# Shaping a minibinder against 5-carboxymethyl-2-hydroxymuconate isomerase

The target is 5-carboxymethyl-2-hydroxymuconate isomerase from Alphaproteobacteria.

Target sequence: MPHCIIEYSKNLQKSIEPSALISVVHQAAIECGLFEPDDIRSRAVAFDDHQIRADKHSFIHVTLRIMIGRSTAQKQQLSREIMAALETLKLSSIIFSVEICDIDQTTYTKVTL

Starting binder sequence: NPLSPAEAYRRDPEGYLARIREAVRRALESKDKAEMRAAIKAISQVQALLDPDSPEYEEFVEMKIRLIKALYQ

Backbone model:
Amino acid sequence: MPHCIIEYSKNLQKSIEPSALISVVHQAAIECGLFEPDDIRSRAVAFDDHQIRADKHSFIHVTLRIMIGRSTAQKQQLSREIMAALETLKLSSIIFSVEICDIDQTTYTKVTL
Amino acid sequence: NPLSPAEAYRRDPEGYLARIREAVRRALESKDKAEMRAAIKAISQVQALLDPDSPEYEEFVEMKIRLIKALYQ
């Protein structure tokens, strides 16, 4: 159910493996304690081109799409704990952002084969 | 048969929270990564038993963030 979607500037690939970035975010989502660990799905996409504030070179933006029903406090916990995990990467000249989005359960469909 | 976390909390809520706070303090002081991970897990378990709007819930979020940051220092 939870989808962790990591968008980042391609220039970070010189500093961190994409699999390590995914693992850090995925583990933080597990440790938050709001989800069954096997339900968490994480992926990353690099952007070849980007523009941000002139004194920064890189970005990571994490979107967590979660099923509706968590409180504001639980969503704030999730965003803060993911942010804390990103800060442990010890990257510099970078902007981190995290957002939590509710999935509309009335239009969501999943099948596991 | 040991009590589940929910049963232990119900029997002595203040004592249960105090034991978790002490485990967090010890983990941060010792800087032992295994103790820090155990404390993170204990916090997440007790948060499932707390009202998310309570001051205790927020207290434990702050402690978990301190542990997360300390694991990689």
């Amino acid at each position: 159910m939870p989808h962790c979607i990591i968008e980042y500037s391609k220039n970070l690939q010189k500093s961190i493996e994409p699999s390590a970035l995914i693992s850090v975010v995925h583990q933080a989502a597990i440790e938050c304690g709001l989800f069954e660990p096997d339900d968490i799905r994480s992926r990353a996409v690099a952007f070849d081109d980007h523009q941000i504030r002139a004194d920064k070179h890189s970005f990571i933006h994490v979107t967590l799409r979660i099923m509706i029903g968590r409180s504001t406090a639980q969503k704030q916990q999730l965003s803060r704990e993911i942010m804390a995990a990103l800060e442990t990467l010890k990257l510099s000249s970078i902007i981190f952002s995290v957002e939590i989005c509710d999935i509309d359960q009335t239009t969501y469909t999943k099948v596991t084969l | 048969n040991p009590l589940s976390p929910a049963e232990a909390y119900r029997r002595d809520p203040e004592g249960y929270l105090a034991r978790i706070r002490e485990a967090v303090r010890r983990a941060l002081e010792s800087k032992d990564k295994a103790e820090m991970r155990a404390a993170i897990k204990a916090i997440s378990q007790v948060q499932a038993l707390l009202d998310p709007d309570s001051p205790e819930y927020e207290e434990f979020v702050e402690m978990k963030i301190r542990l997360i940051k300390a694991l990689y220092q």

Every structure and every effect on binding described here is a computational prediction, not a measurement.

## The binder's helix 4 and the neighbouring loop

Does p.Glu58Ile/p.Tyr72Phe in the binder compromise recognition of the target? Yes, predicted recognition falls far below that of the starting design. There, binder Glu58 forms a salt bridge with target Arg80, and binder Tyr72, further along helix 4, rests against target Thr88. The mutant gives up a charge and a hydroxyl and cannot be placed reliably on the target. Either loss could be responsible.

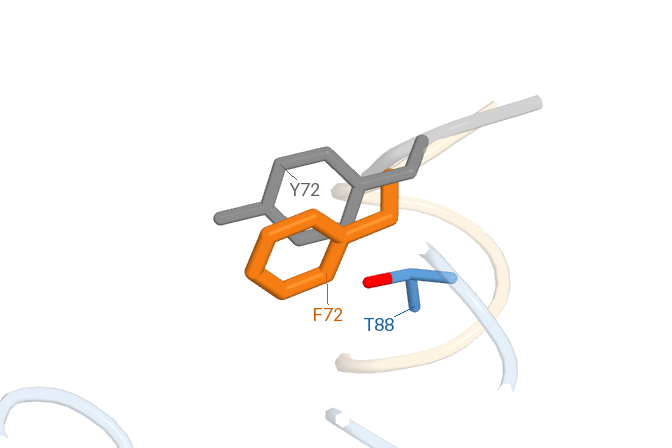
Binder p.Tyr72Phe beside target Thr88, overlaid on the earlier design's pose, with the old side chain in gray, the new one in orange and the target in blue. Throughout, dashed lines are the polar contacts of just the one model drawn; the text counts only contacts that most of the models share.

Does p.Ile65Val help, hurt or make no difference? It hurts predicted binding. Binder Ile65, on helix 4, lies against target Arg80 and Ala84, whereas valine keeps only the Arg80 contact. Both side chains are branched and hydrophobic, so the likely problem is reach: valine is a carbon smaller.

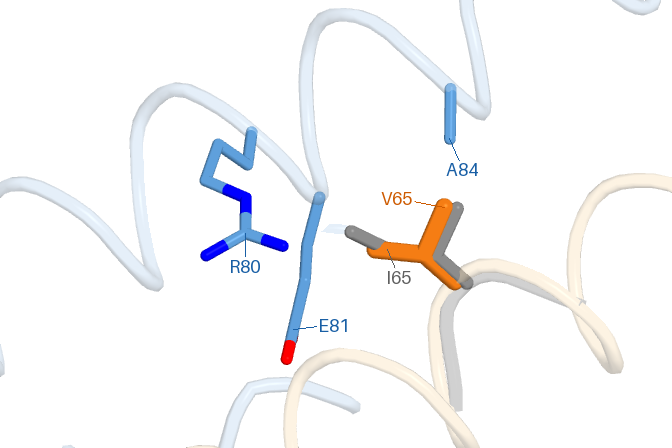
Binder p.Ile65Val with target Arg80, Glu81 and Ala84.

Would the p.Ile65Gln mutant be a stronger or a weaker candidate? Much weaker, the prediction suggests, and no dependable binding arrangement emerges. Glutamine has the length that valine lacks, but it brings a polar amide to the spot where isoleucine meets target Arg80 and Ala84. This position seems to need nonpolar character as well as size.

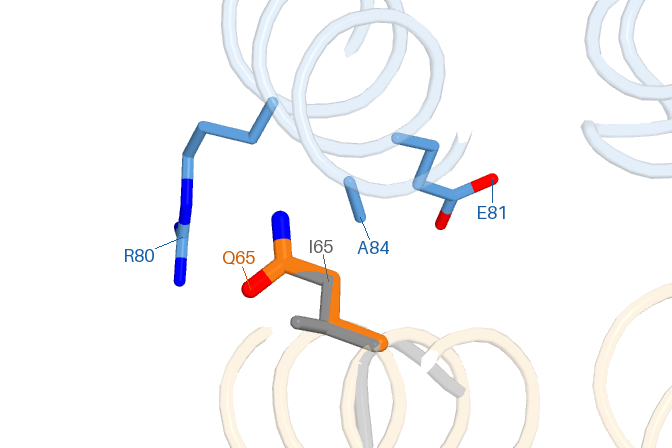
Binder p.Ile65Gln overlaid on the earlier design's pose, with target Arg80, Glu81 and Ala84.

Is p.Pro52Glu/p.Ile65Thr likely to strengthen binding? No, it is expected to weaken it, and the mutant's placement is uncertain. Binder Pro52 sits in a loop and leans on target Gln74; glutamate replaces its rigid ring with a flexible, charged chain. Threonine makes binder position 65 both smaller and more polar, which fits the earlier losses there, although the two effects cannot be separated.

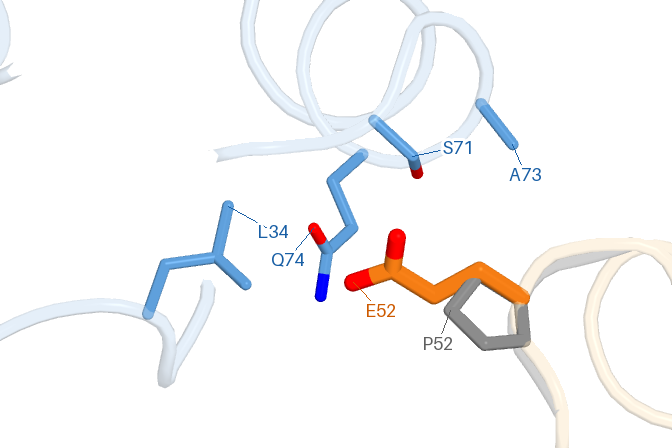
Binder p.Pro52Glu overlaid on the earlier design's pose, with target Leu34, Ser71, Ala73 and Gln74.

## Around target Glu31 and Arg80

What does p.Ile40Ser/p.Glu58Trp do to the interaction? It loosens the modelled interaction. Binder Ile40, on helix 3, sits against target Glu31, which the smaller serine hardly reaches. Binder Trp58 settles onto target Ala73 and Gln76 in place of the old salt bridge to Arg80, and binder Glu62 takes up that arginine. The new contacts apparently do not repay what is lost.

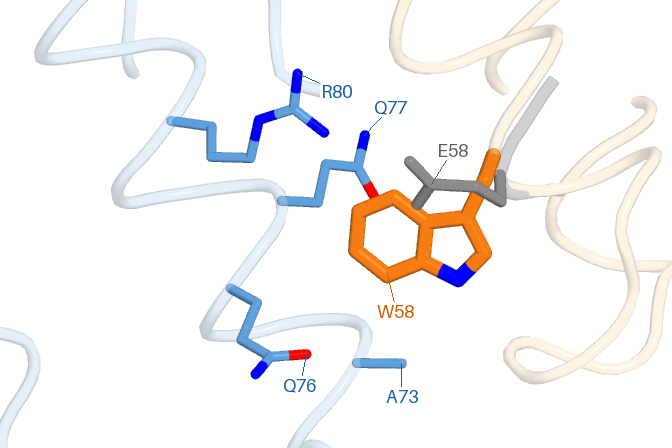
Binder p.Glu58Trp with target Ala73, Gln76, Gln77 and Arg80.

Is p.Ser44Thr/p.Lys64Leu/p.Ile65Val an improvement over the running best, still the starting design? No, it is a large predicted step backward, with no trustworthy docked arrangement. In the running best, binder Ser44 hydrogen-bonds to the backbone of target Glu31. Binder Lys64 bonds to the backbone of target Glu31 and Cys32, and also lies along Glu81 and pairs with its charge. Leucine can make none of those polar interactions, which makes it a suspect, but p.Ile65Val already hurts by itself and the threonine's effect is unknown.

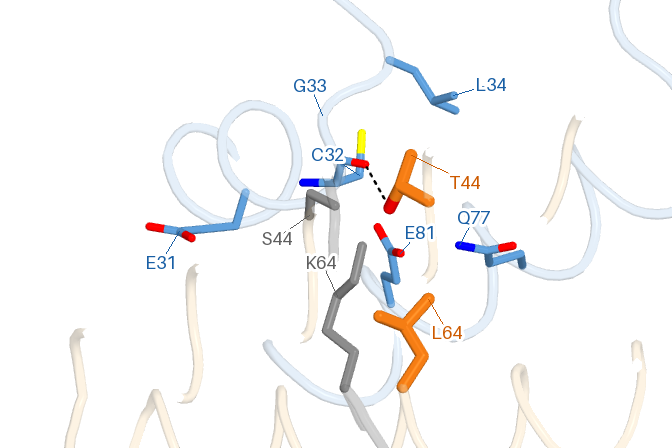
Binder p.Lys64Leu/p.Ser44Thr with target Glu31, Cys32, Gly33, Leu34, Gln77 and Glu81.

Does p.Glu58Tyr compromise recognition? Yes, predicted recognition is badly compromised, and the binder finds no convincing position. Here the blame falls on a single substitution. Tyrosine cannot reproduce glutamate's salt bridge with target Arg80, so the missing charge is a plausible cause, though the bulky ring may also be hard to accommodate.

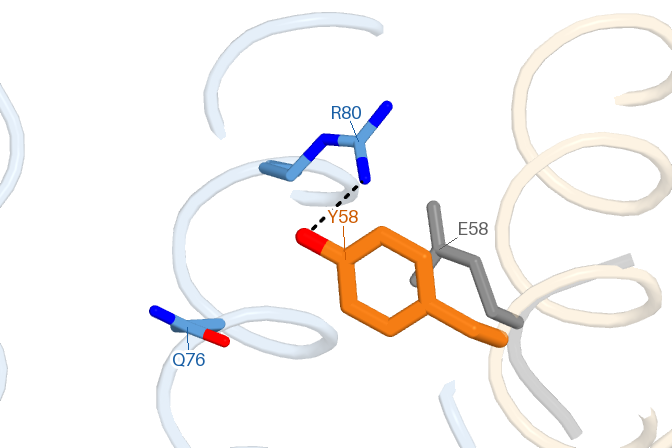
Binder p.Glu58Tyr with target Gln76 and Arg80.

How does p.Ser44Ile rate: helpful, harmful or neutral? It helps predicted binding, and this mutant becomes the running best. On binder helix 3, serine's hydrogen bond to the backbone of target Glu31 gives way to isoleucine packing against Glu31 and Gly33. Binder Tyr72 also gains a hydrogen bond to target Glu31. A surface hydrogen bond must compete with water, so a branched side chain that covers more of the target may be worth the trade.

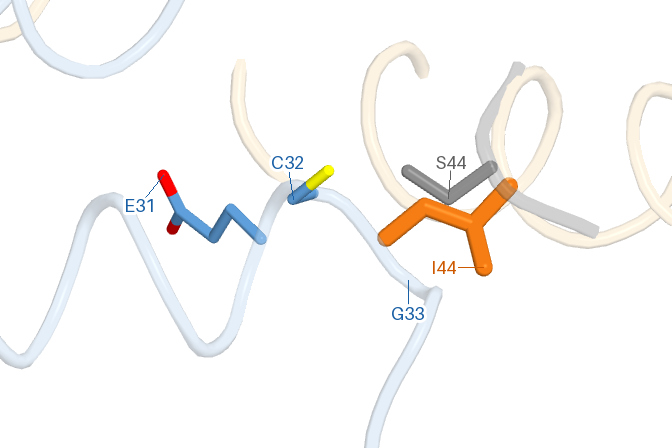
Binder p.Ser44Ile with target Glu31, Cys32 and Gly33.

Would adding p.Ile40Lys/p.Tyr57Phe/p.Glu62Asp make a stronger or a weaker candidate? Stronger, by prediction, and all three substitutions are carried forward. Binder Lys40 forms a salt bridge with target Glu31, where isoleucine offered only packing. On helix 4, binder Phe57 loses tyrosine's hydrogen bond to target Gln77 but extends its packing from Gln77 to Ala73 and Gln74. Binder Asp62 pairs with target Arg80, which Glu62 only grazed.

There are costs: binder Ile44 leaves target Gly33, binder Glu58 loses its bridge to target Arg80, and binder Lys64 loses its bond to the backbone of target Cys32. Better charge matching and broader ring contact could each explain the net gain, so no one substitution earns the credit.

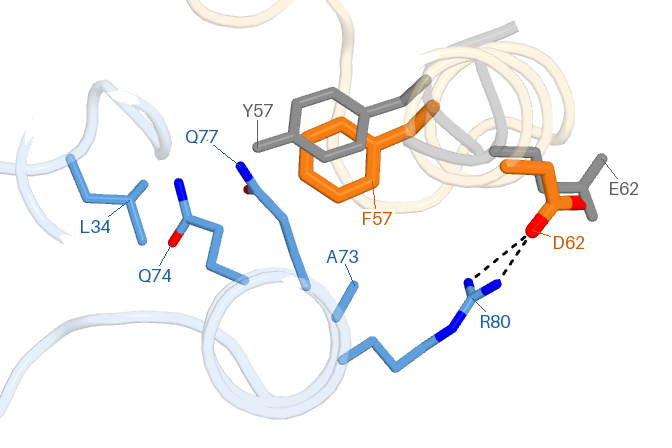
Binder p.Tyr57Phe/p.Glu62Asp with target Leu34, Ala73, Gln74, Gln77 and Arg80.

## The patch at target Ala84 and Thr88

Is p.Tyr72Phe alone likely to strengthen binding? No, it is predicted to be about neutral, so the running best keeps tyrosine. Either ring rests on target Thr88, and binder Phe72 adds a backbone hydrogen bond to target Lys90 without evident benefit. The hydroxyl looks dispensable. That points toward p.Glu58Ile as the trouble in the first mutant, although the surrounding sequence now differs.

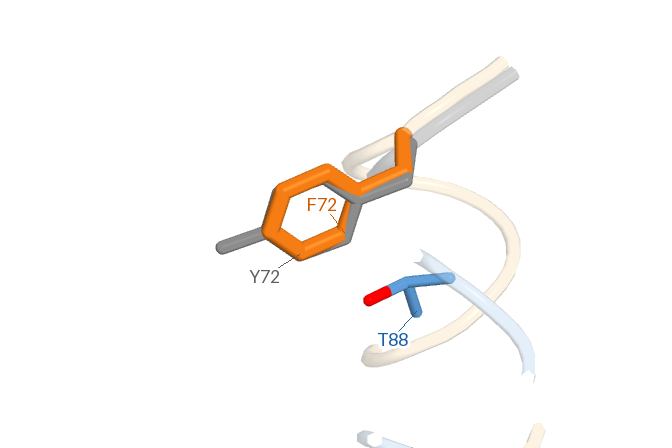
Binder p.Tyr72Phe with target Thr88.

What happens to the interaction with p.Ile68Ser? It is predicted to loosen greatly. Binder Ile68, on helix 4, covers target Ala84, while serine loses that contact and merely brushes target Glu31. Further away, binder Phe57 lifts off target Ala73 and Gln74. Fresh contacts from binder Lys40, Lys64 and Lys69 do not compensate, suggesting that Ile68 is a hydrophobic anchor that helps seat the whole helix.

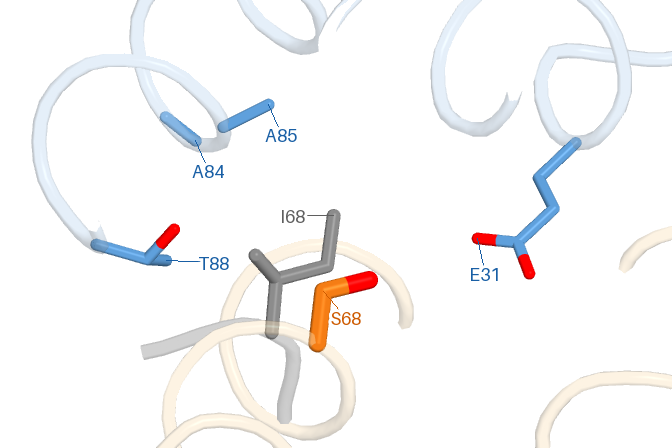
Binder p.Ile68Ser with target Glu31, Ala84, Ala85 and Thr88.

Does p.Glu58Met/p.Ile65Ala/p.Tyr72Trp improve on the running best? No, computed binding takes a step backward. Binder Met58 lies against target Gln76 and Arg80, and binder Trp72 keeps target Thr88 while adding a backbone hydrogen bond to Lys90. Binder Ala65, however, scarcely reaches target Ala84, where isoleucine spanned Arg80, Glu81 and Ala84. That gap plausibly outweighs the added contacts, in keeping with the other substitutions at position 65.

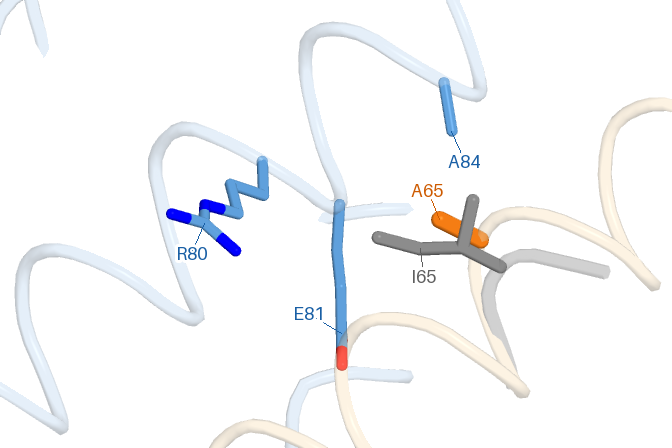
Binder p.Ile65Ala with target Arg80, Glu81 and Ala84.

## The binder's helix 3 and the surface around target Gln77

Does the reversion p.Ile44Ser compromise recognition? Yes, modelled recognition suffers. Serine recovers its hydrogen bond to the backbone of target Glu31, and binder Gln47 gains hydrogen bonds to target Gln77 and Glu81, but isoleucine's packing against Glu31 is gone. Isoleucine now beats serine in two different backgrounds, a reminder that extra hydrogen bonds need not make a better design.

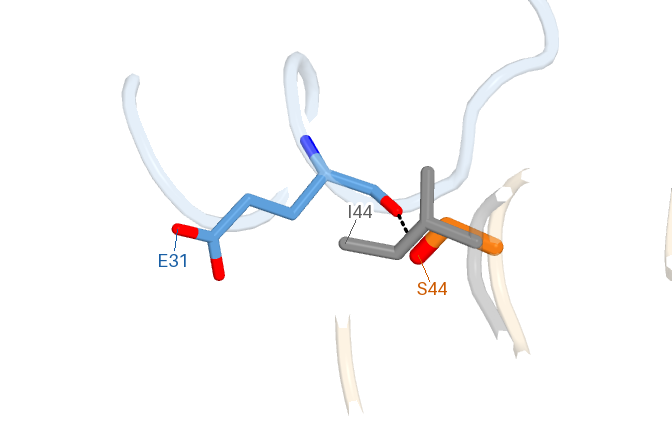
Binder p.Ile44Ser with target Glu31.

Is p.Pro52Ala/p.Phe57Val/p.Val61Leu helpful, harmful or neutral? Harmful, according to the prediction. The smaller binder residues Ala52 and Val57 make no lasting contact, abandoning target Ala73 and Gln74. On helix 4, binder Leu61 reaches beyond target Gln77 to Arg80 and Glu81, and binder Gln47 and Glu58 gain polar contacts. Losing the proline and phenylalanine rings may explain the decline, but the leucine could contribute too.

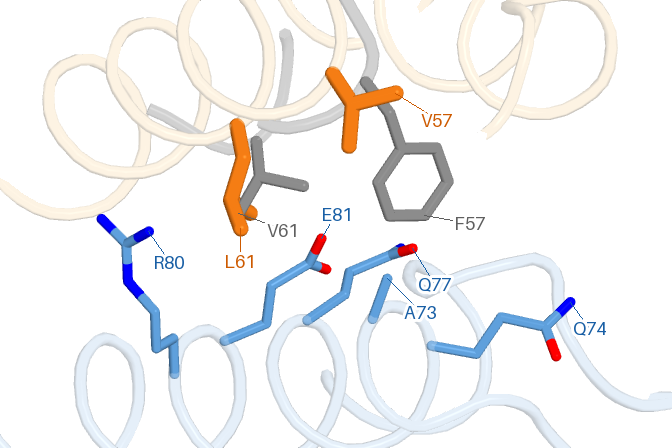
Binder p.Val61Leu/p.Phe57Val with target Ala73, Gln74, Gln77, Arg80 and Glu81.

Would p.Lys40Tyr give a stronger or a weaker candidate? Far weaker in the prediction, which yields no reliable complex. A large neutral ring cannot replace the salt bridge from binder Lys40 to target Glu31. Since earlier designs dock with an uncharged isoleucine here, tyrosine's shape may matter as well as the lost charge.

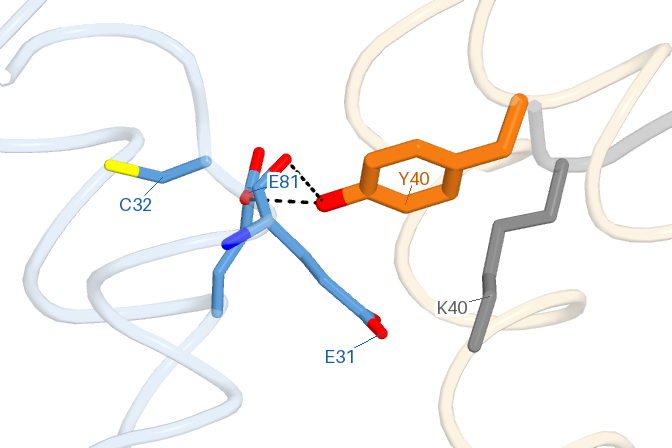
Binder p.Lys40Tyr with target Glu31, Cys32 and Glu81.

Is p.Ile44Thr/p.Tyr72Ala likely to strengthen binding? Yes, stronger binding is predicted, and both substitutions enter the running best. Binder Thr44 is branched like isoleucine, yet hydrogen-bonds to the backbone of target Glu31 like serine. Binder Ala72 still meets target Thr88 without a ring. Meanwhile, binder Gln47 gains hydrogen bonds to target Gln77 and Glu81, and binder Val61 reaches target Arg80. Threonine may combine two useful features, or alanine may let helix 4 settle better; this mutant cannot tell us which.

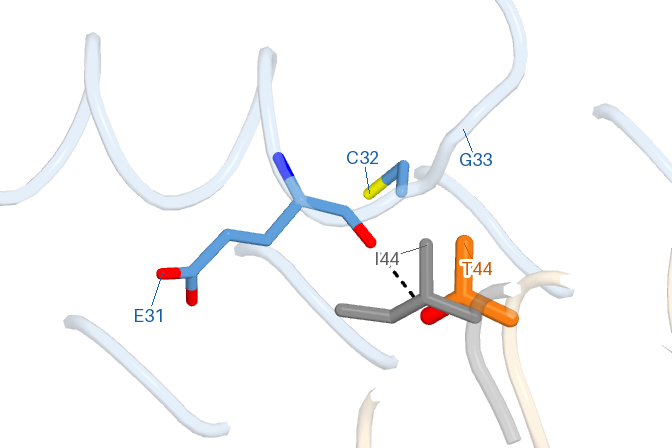
Binder p.Ile44Thr with target Glu31, Cys32 and Gly33.

## Along the target helix from Ala73 to Glu81

What does p.Thr44Asp/p.Phe57Leu/p.Glu58Gln do to the interaction? It loosens the computed interaction. Binder Asp44 loses the backbone hydrogen bond and makes little contact with target Glu31, perhaps because like charges repel. Binder Leu57 holds target Ala73 and Gln74 but not Gln77. Binder Glu58, which again bridges to target Arg80 in the running best, becomes a glutamine that hydrogen-bonds to that arginine and to the backbone of target Ala73. Each substitution gives something up, and a new backbone hydrogen bond between binder Pro52 and target Ser71 does not rescue the set.

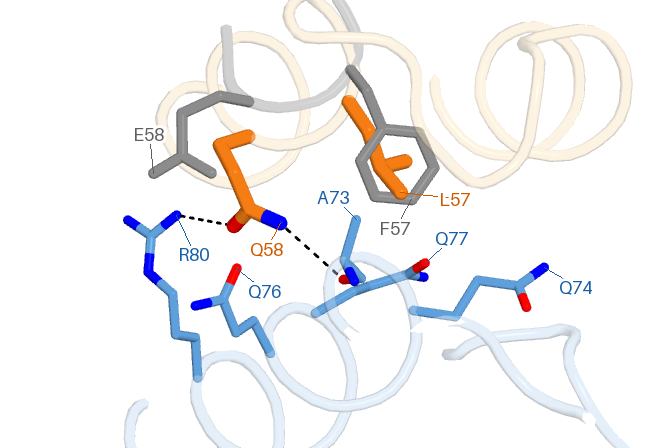
Binder p.Phe57Leu/p.Glu58Gln with target Ala73, Gln74, Gln76, Gln77 and Arg80.

Is the p.Phe57Met/p.Val61Ile mutant an improvement over the running best? No, it is a predicted step backward. Binder Met57 only skims target Gln77, where phenylalanine covered Ala73, Gln74 and Gln77. Binder Ile61 touches target Gln77 and Arg80 just as valine does. The loss of the broad, flat ring is the likelier cause, though extra bulk at position 61 is not ruled out.

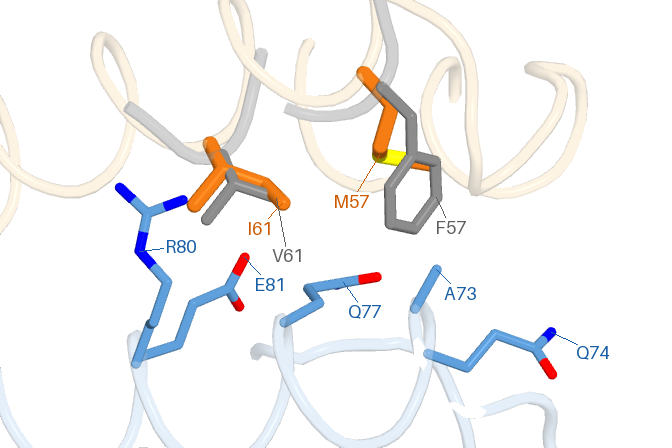
Binder p.Val61Ile/p.Phe57Met with target Ala73, Gln74, Gln77, Arg80 and Glu81.

Does p.Val61Leu/p.Lys64Arg compromise recognition? Yes, predicted recognition drops sharply. The local contacts do not explain it: binder Arg64 keeps lysine's interactions with target Glu31 and Glu81, and binder Leu61 adds packing against Glu81, as do binder Ile65 and Ile68. Elsewhere, binder Thr44 and Gln47 lose their hydrogen bonds to target Glu31 and Glu81, respectively, and binder Phe57 leaves target Gln74. Larger side chains in the middle of the interface may push the surrounding contacts out of register.

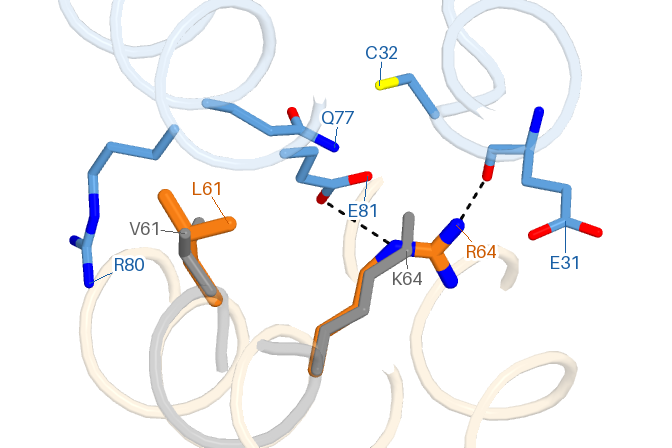
Binder p.Lys64Arg/p.Val61Leu with target Glu31, Cys32, Gln77, Arg80 and Glu81.

## The whole interface

The best design overall carries p.Ile40Lys/p.Ser44Thr/p.Tyr57Phe/p.Glu62Asp/p.Tyr72Ala relative to the start. It is predicted to bind far better than the starting design, and its interface is modelled with confidence.

Final binder sequence: NPLSPAEAYRRDPEGYLARIREAVRRALESKDKAEMRAAKKAITQVQALLDPDSPEFEEFVDMKIRLIKALAQ

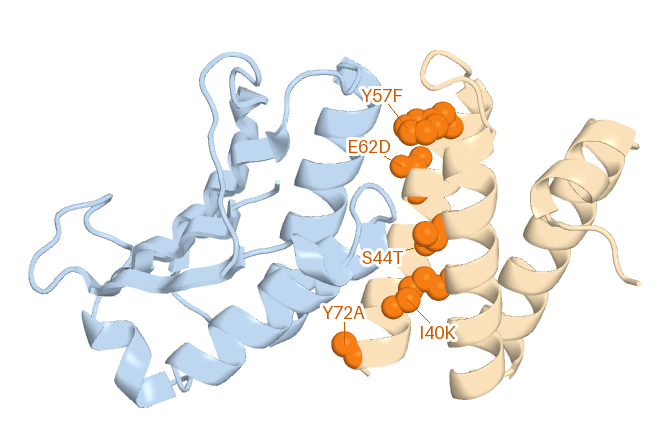
The whole final complex, with the target in pale blue, the binder in pale orange and the side chains that differ from the start as orange spheres.

So what does this target want from a binder? The predictions favor a well-fitted nonpolar stripe along binder helix 4. Ile65 and Ile68, over target Ala84, have the clearest support, since single substitutions to smaller or more polar residues hurt. Combined mutants also suggest keeping binder Phe57 across target Ala73, Gln74 and Gln77, with binder Pro52 nearby and a compact Val61. Binder position 72 seems more forgiving, and alanine suffices to meet target Thr88.

Around that stripe, the predictions favor complementary charges: binder Lys40 with target Glu31, binder Glu58 and Asp62 with target Arg80, and binder Lys64 with target Glu81. At binder position 44 they prefer a branched side chain to serine, with threonine also able to bond to the target backbone. Binder Gln47 bonds to target Gln77 and Glu81, and binder Lys69 pairs with target Glu87, but neither is tested by substitution.

The same predictions argue against tyrosine at binder positions 40 and 58 and against trimming the isoleucines at 65 and 68. Less directly, they warn against removing the acid at 58 or the ring at 57, and against enlarging 61 and 64 together, even when doing so adds contacts.